Student: The target is carbon storage regulator, an RNA-binding protein from Gammaproteobacteria. Where does the binder sit?

Tutor: Across leucine-rich strands, a short helix and nearby loops. The structures and binding changes here all come from a computer model's assessment of predicted interfaces, not from measurement.

Student: Here is the target: AMSYLVLQRHANEQIVLTANPDVSDEELIRNIRDQGIAVCVTRTGEKTLSLGISAPASMLILRAELLKPYVL

And the starting minibinder, 90 residues long: SRAMRTIKRLVKEGKLVQAESYVHQLGAAEQGVSAQELARLRWTDAEKREKSRLFNQQAAAFRAGDDARAERIDGQQSAVFRRVLRRNRQ

Predicted structure:
Amino acid sequence: AMSYLVLQRHANEQIVLTANPDVSDEELIRNIRDQGIAVCVTRTGEKTLSLGISAPASMLILRAELLKPYVL
Amino acid sequence: SRAMRTIKRLVKEGKLVQAESYVHQLGAAEQGVSAQELARLRWTDAEKREKSRLFNQQAAAFRAGDDARAERIDGQQSAVFRRVLRRNRQ
Repeated sequence: AMSYLVLQRHANEQIVLTANPDVSDEELIRNIRDQGIAVCVTRTGEKTLSLGISAPASMLILRAELLKPYVL
Repeated sequence: SRAMRTIKRLVKEGKLVQAESYVHQLGAAEQGVSAQELARLRWTDAEKREKSRLFNQQAAAFRAGDDARAERIDGQQSAVFRRVLRRNRQ
């Protein structure tokens, strides 16, 4: 199954995709191989973009500012 | 619970981005909030700071083996989410 979300972003704002931990690694990889992840610019504004994001339901999608920054 | 065990495991493995993302998703699921509504919720700077503080405290509690404290923090995270949801639905 696929998730489909529309998000609005300004320059330098990020979207984060992570693996849903309730799904096995094998299923996640299979889903990505079979379905892929697609990002579409659905609308442009003066300072914003609307992004349509299609990803397997085994992935979690959220705006990056809702996460604490982490050091790599 | 299984959700709490999952969060604990991810924290102990150092997978903090995944753990925090999962906590975020659980808050929405608890309230019956769709993925699209969750993605569109607007958080004030104060709400983002409180969310971050609570997750950091929960992660620290799990690392210290204080699972009871981590579970109490789960309740506080739920309360913050409900406040954010109410404000967005005004």

The first round mutates the binder's Arg9 to Ile and Leu41 to Trp.

Tutor: Predicted affinity is far lower. Arg9, in helix 1, grazed target Pro21, and loop residue Leu41 made a backbone hydrogen bond to target Arg63. The variant cannot be placed reliably, and neither mutation can be blamed alone.

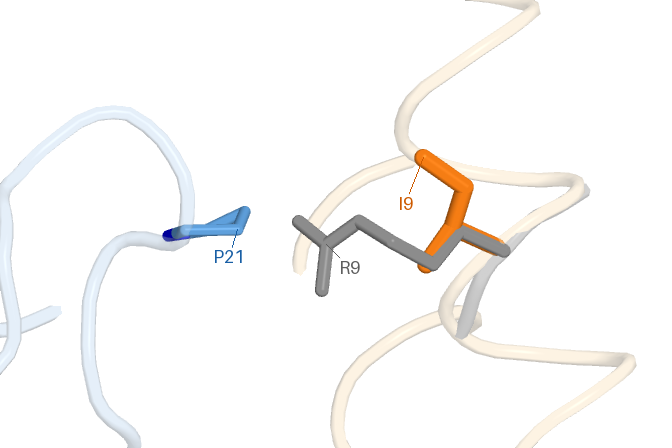
Arg9 to Ile near target Pro21, overlaid on the earlier pose, with the old side chain gray, the new one orange and target residues blue. These views use one predicted model apiece and draw its polar contacts as dashes; a bond that most other predictions lack is treated as absent in the text.

Student: What about Lys51 to Arg, in helix 4?

Tutor: It is predicted to bind much more weakly. Lys51 hydrogen-bonded to the backbone of target Leu66, and no dependable pose remains. Arginine keeps the charge, so perhaps its broader tip fits poorly.

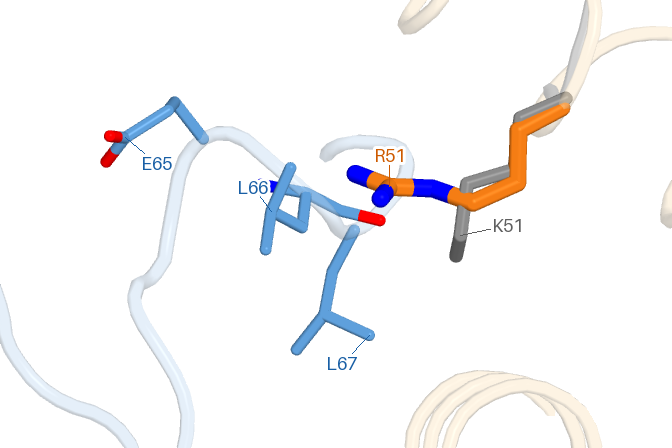
Lys51 to Arg, overlaid on the earlier pose, near target Glu65, Leu66 and Leu67.

Student: Glu20 to Lys, in helix 2?

Tutor: That is computed to be strongly unfavorable. Glu20 lay against target Leu67 and hydrogen-bonded to the backbone of target Lys68. Lysine cannot accept such a bond, which may matter, but its placement is uncertain.

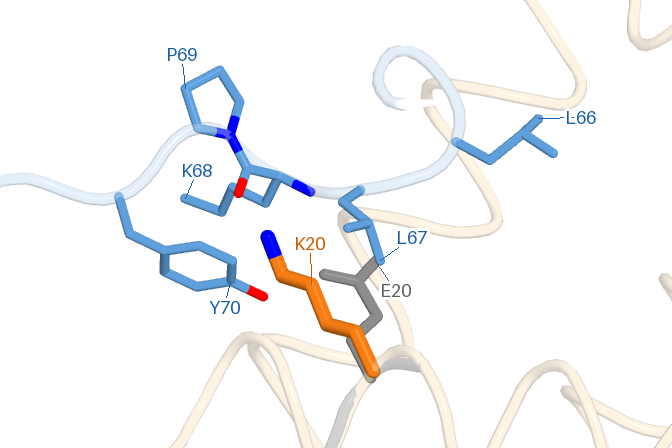
Glu20 to Lys, overlaid on the earlier pose, near target Leu67 and Lys68.

Student: And Glu20 to Arg?

Tutor: Predicted affinity is again far lower, with no trustworthy pose. In this design, neither positive residue substitutes for glutamate beside target Leu67 and Lys68.

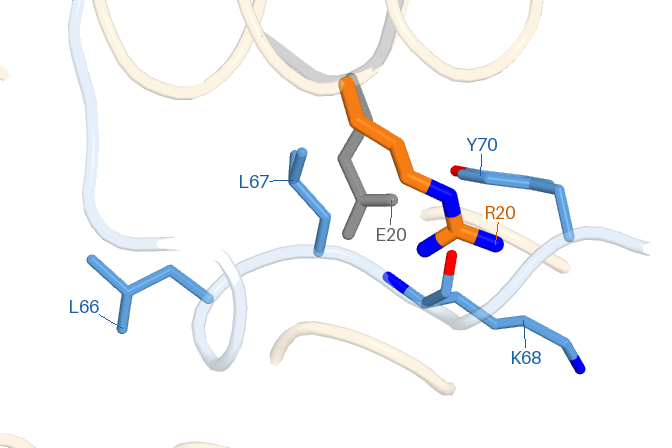
Glu20 to Arg, overlaid on the earlier pose, near target Leu67 and Lys68.

Student: Arg2 to Asn with His24 to Asn?

Tutor: This is expected to be a much weaker binder. Arg2, in helix 1, formed a salt bridge with target Asp22, and His24, in helix 2, rested on target Leu62. Small, neutral asparagine may serve neither role, though the pose is unresolved and the effects are inseparable.

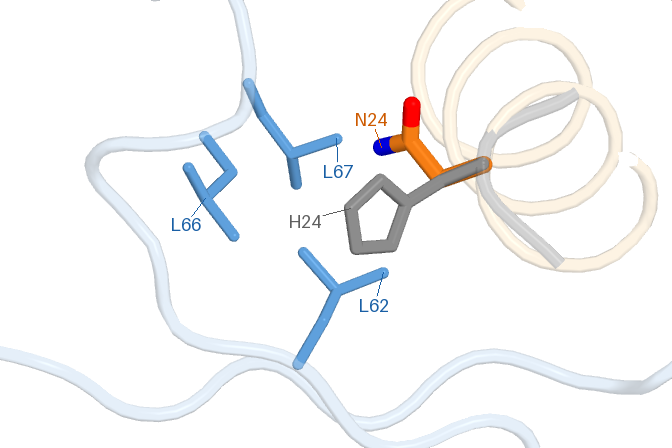
His24 to Asn, overlaid on the earlier pose, near target Leu62, Leu66 and Leu67.

Student: Glu20 to Tyr?

Tutor: Predicted affinity is about unchanged. Tyrosine touches target Leu66 and Leu67 and hydrogen-bonds to the backbone of Leu66 instead of Lys68. Binder Val17 gains contact with target Leu67, but binder Lys51 loses its hydrogen bond. The trades seem to cancel, and Glu20 stays.

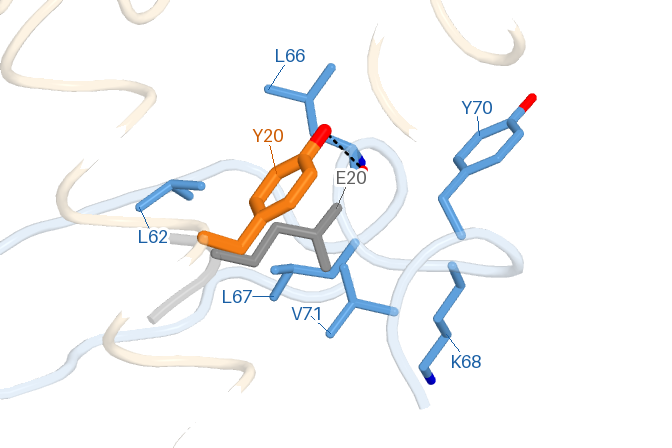
Tyr replacing Glu20, near target Leu66, Leu67 and Lys68.

Student: Gln36 to Tyr, in helix 3?

Tutor: It is predicted to bind far more weakly. Gln36 touched target Leu5 and hydrogen-bonded to the backbone of target Val6. A rigid ring may not reproduce an amide's fit along that strand, though the pose is unreliable.

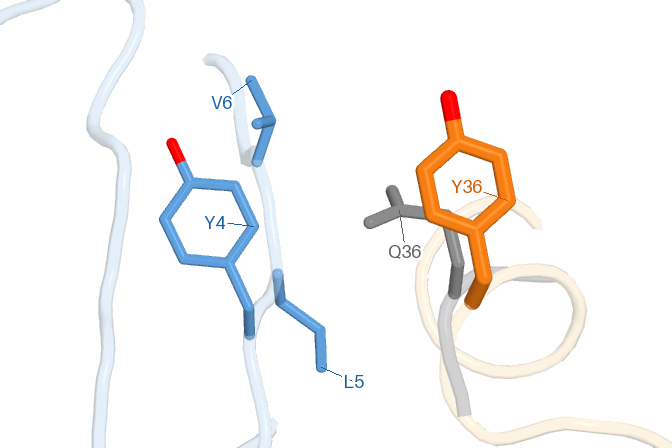
Gln36 to Tyr, near target Tyr4, Leu5 and Val6.

Student: Glu30 to Gln with Ala39 to Ser?

Tutor: Predicted affinity is higher, making this the best design so far. Position 30, in helix 2, has no lasting target contact either way. Ala39, in helix 3, touched target Leu7 and made a backbone hydrogen bond to target Arg63, whereas serine meets target Leu5. Binder Ser21 gains a hydrogen bond to target Thr18. Neither mutation can take sole credit.

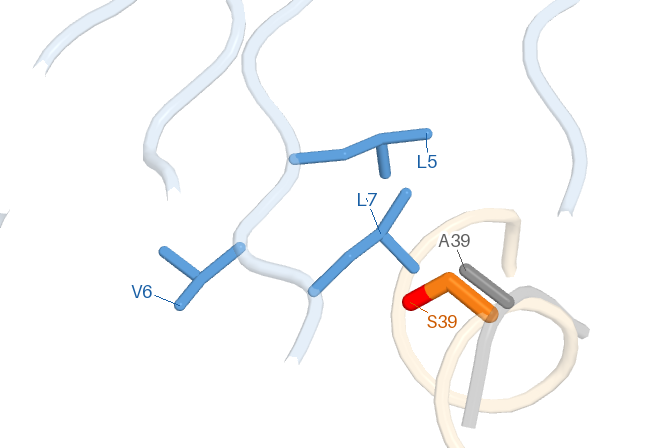
Ala39 to Ser, near target Leu5, Val6 and Leu7.

Student: From there, Arg2 to Asn with Trp43 to Leu?

Tutor: The pair is computed to be highly unfavorable and yields no reliable pose. Arg2 had no persistent contact in this design, while loop residue Trp43 lay against target Leu66. Losing that broad ring is a plausible cause, but it is not isolated.

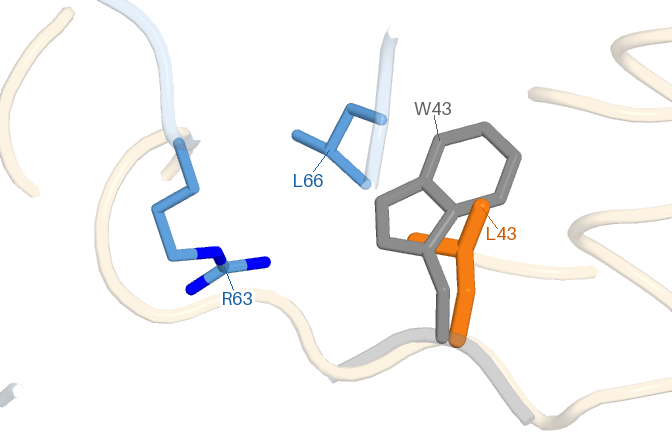
Trp43 to Leu, near target Arg63 and Leu66.

Student: Arg42 to Glu, in the same loop?

Tutor: This is expected to be a stronger binder, and it is carried forward. Both side chains only brush target Arg63, but the reversal plausibly replaces repulsion with attraction. Binder Leu38 also gains a backbone hydrogen bond to that arginine.

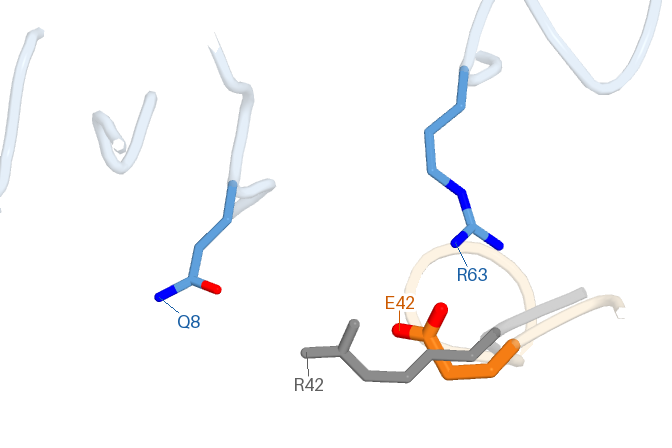
Arg42 to Glu, near target Gln8 and Arg63.

Student: Glu20 to Arg with Gln31 to Asn?

Tutor: Predicted affinity is much lower. Arg20 keeps the contact with target Leu67 and adds target Pro69, while position 31, in helix 2, has no steady contact before or after. Binder Lys48 and Arg49 reach target Tyr70, but binder Leu38 and Lys51 lose their hydrogen bonds.

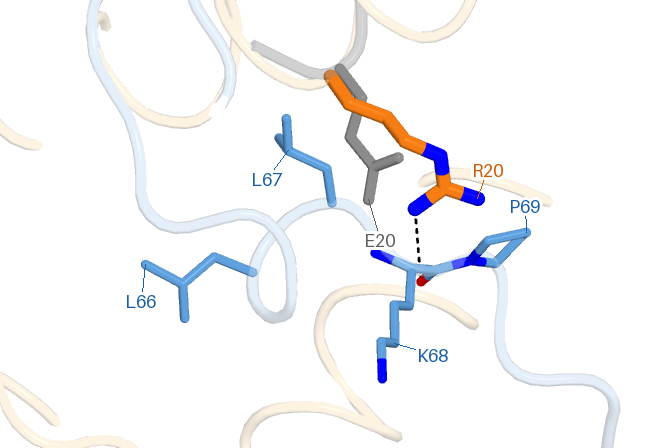
Glu20 to Arg, near target Leu67 and Pro69.

Student: What about Glu20 to Arg alone on the best design so far?

Tutor: It is predicted to bind more weakly. Arg20 again spans target Leu67 and Pro69, and binder Arg49 and Ser52 engage target Tyr70, but the same two hydrogen bonds disappear. The smaller drop suggests Asn31 added a cost that its contacts don't explain.

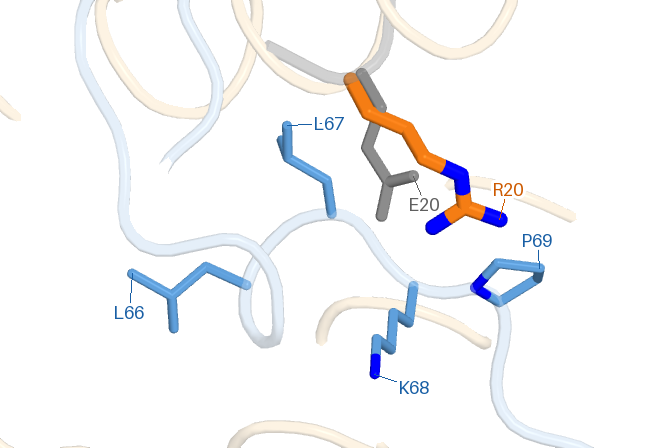
Glu20 to Arg on its own, near target Leu66, Leu67 and Pro69.

Student: Glu20 to Trp with Lys48 to Tyr?

Tutor: A far weaker binder is expected, with no settled pose. Glu20 touched target Leu67, and Lys48, in helix 4, touched target Glu65 and Leu66. Two new rings might crowd this short target helix, although either could be responsible.

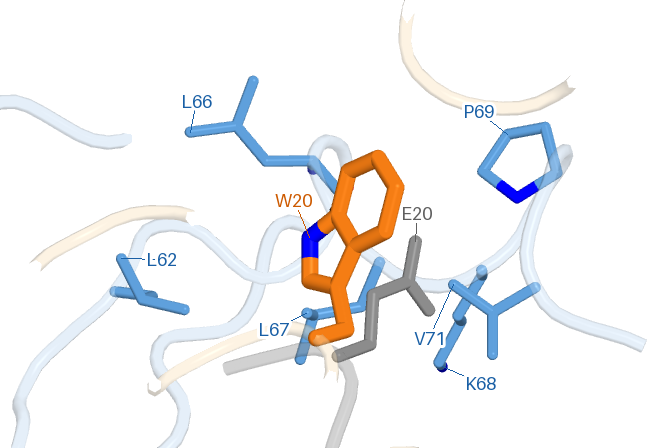
Glu20 to Trp, near target Leu66, Leu67 and Pro69.

Student: Asp45 to Glu, in helix 4?

Tutor: Predicted affinity is essentially the same. The charge is preserved and neither side chain holds a target contact, so Asp45 stays.

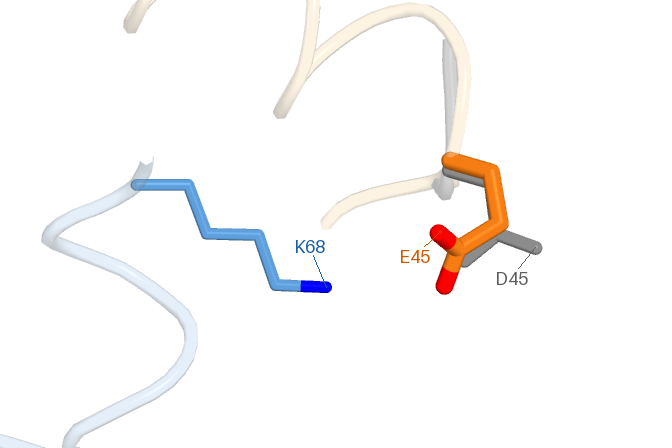
Asp45 to Glu, with target Lys68.

Student: His24 to Ile?

Tutor: It is predicted to bind more tightly and becomes the best design so far. Histidine touched target Leu62 and Leu66, and isoleucine keeps only Leu62. Binder Leu38 trades its hydrogen bond for contact with target Leu62, and binder Lys51 settles against target Leu66. A nonpolar side chain probably suits this leucine patch better.

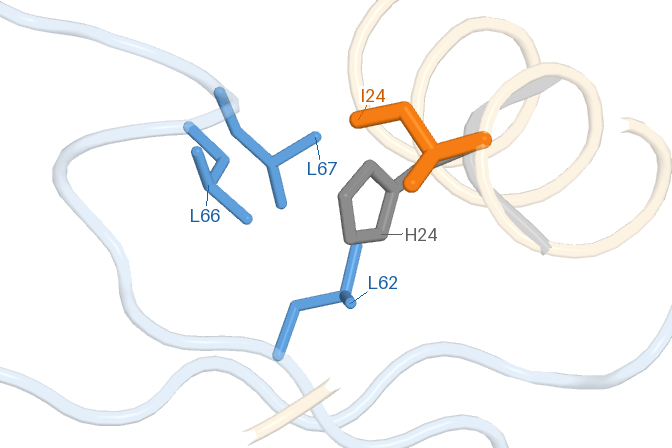
His24 to Ile, near target Leu62, Leu66 and Leu67.

Student: Gln18 to His, in helix 2?

Tutor: That is computed to be unfavorable. Glutamine hydrogen-bonded to the backbone of target Ala19, while histidine just leans on target Thr18. The lost bond likely explains the drop.

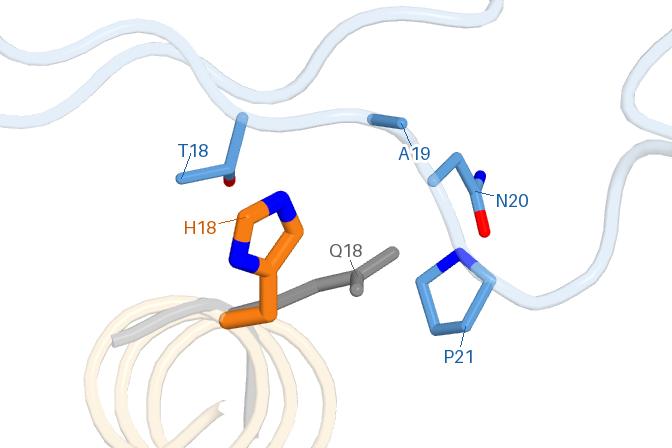
Gln18 to His, near target Thr18 and Ala19.

Student: Glu20 to Arg with Ser39 to Ile?

Tutor: Predicted affinity is higher, and both mutations are kept. Ser39 had come to touch target Leu7, with a backbone hydrogen bond to target Arg63. Isoleucine retains both and adds target Leu5 and Ile61. Arg20 spans target Leu67 and Pro69, while binder Arg49 and Ser52 engage target Tyr70. Filling the hydrophobic patch may drive the gain, since Arg20 alone was predicted to be unfavorable. But Ile39 is never tried alone, and binder Ile24 is now present too.

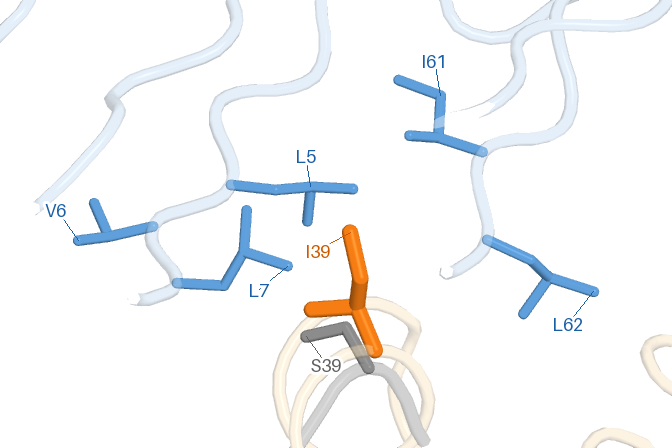
Ser39 to Ile, near target Leu5, Leu7 and Ile61.

Student: Then Arg20 to Gly?

Tutor: It is expected to be a much weaker binder, and its position on the target is unclear. Glycine removes the side chain that met target Leu67 and Pro69, and may also loosen helix 2.

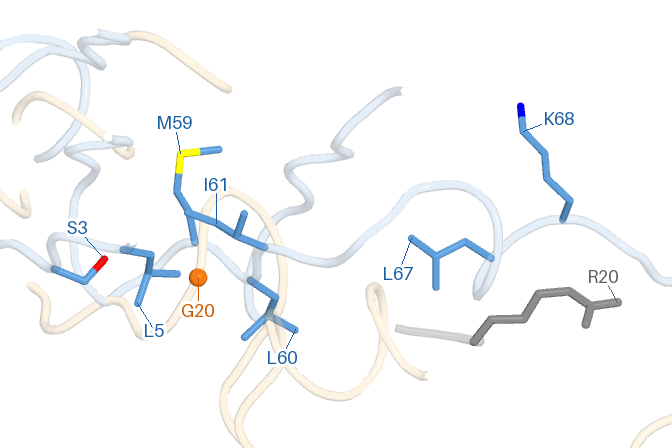
Arg20 to Gly, overlaid on the earlier pose, with target residues including Leu67 and Lys68.

Student: Arg2 to His with Ser21 to Val?

Tutor: Predicted affinity is far lower, with no credible pose. Arg2 was again salt-bridged to target Asp22, and Ser21, in helix 2, hydrogen-bonded to target Thr18 and touched target Leu67. Histidine is mostly uncharged and valine lacks a hydroxyl, so either loss could matter.

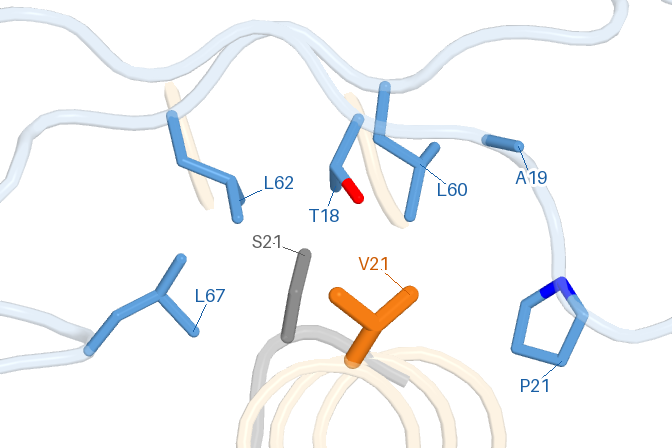
Ser21 to Val, near target Thr18 and Leu67.

Student: Which design is best overall?

Tutor: The one with Glu20 to Arg, His24 to Ile, Glu30 to Gln, Ala39 to Ile and Arg42 to Glu. Its interface is confidently modelled, and it is predicted to bind far more tightly than the start.

Its sequence is: SRAMRTIKRLVKEGKLVQARSYVIQLGAAQQGVSAQELIRLEWTDAEKREKSRLFNQQAAAFRAGDDARAERIDGQQSAVFRRVLRRNRQ

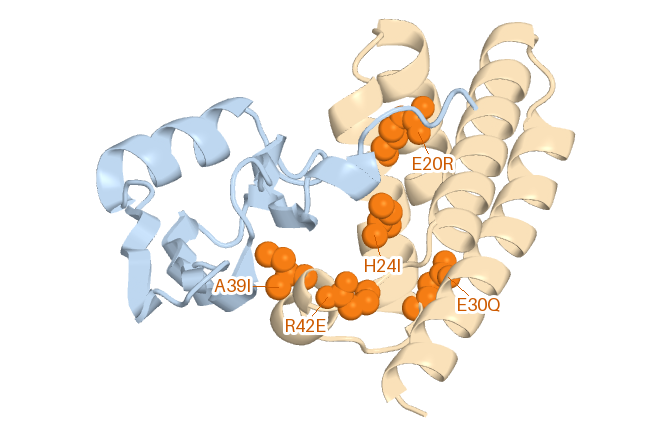
The final complex, with the target pale blue, the binder pale orange and the side chains that differ from the start as orange spheres.

Student: So what does this target want from a binder?

Tutor: The predictions favor nonpolar side chains on its hydrophobic patches: binder Ile24 against target Leu62 and Leu66, and probably binder Ile39 against target Leu5, Leu7 and Ile61. Binder position 42 favors an acid, which ends up salt-bridged to target Arg63.

They also favor keeping binder Gln18, Gln36 and Lys51, which hydrogen-bond to the backbone of target Ala19, Val6 and Leu66, respectively. Binder Arg2, Ser21 and Trp43 look worth keeping, though they were only changed in pairs.

Binder position 20 seems to need a substantial side chain against target Leu67, with arginine favored only alongside Ile24 and Ile39. Avoid glycine there, rings in place of the binder's Gln18 or Gln36, and the assumption that a swap like Lys51 to Arg is safe because it keeps the charge.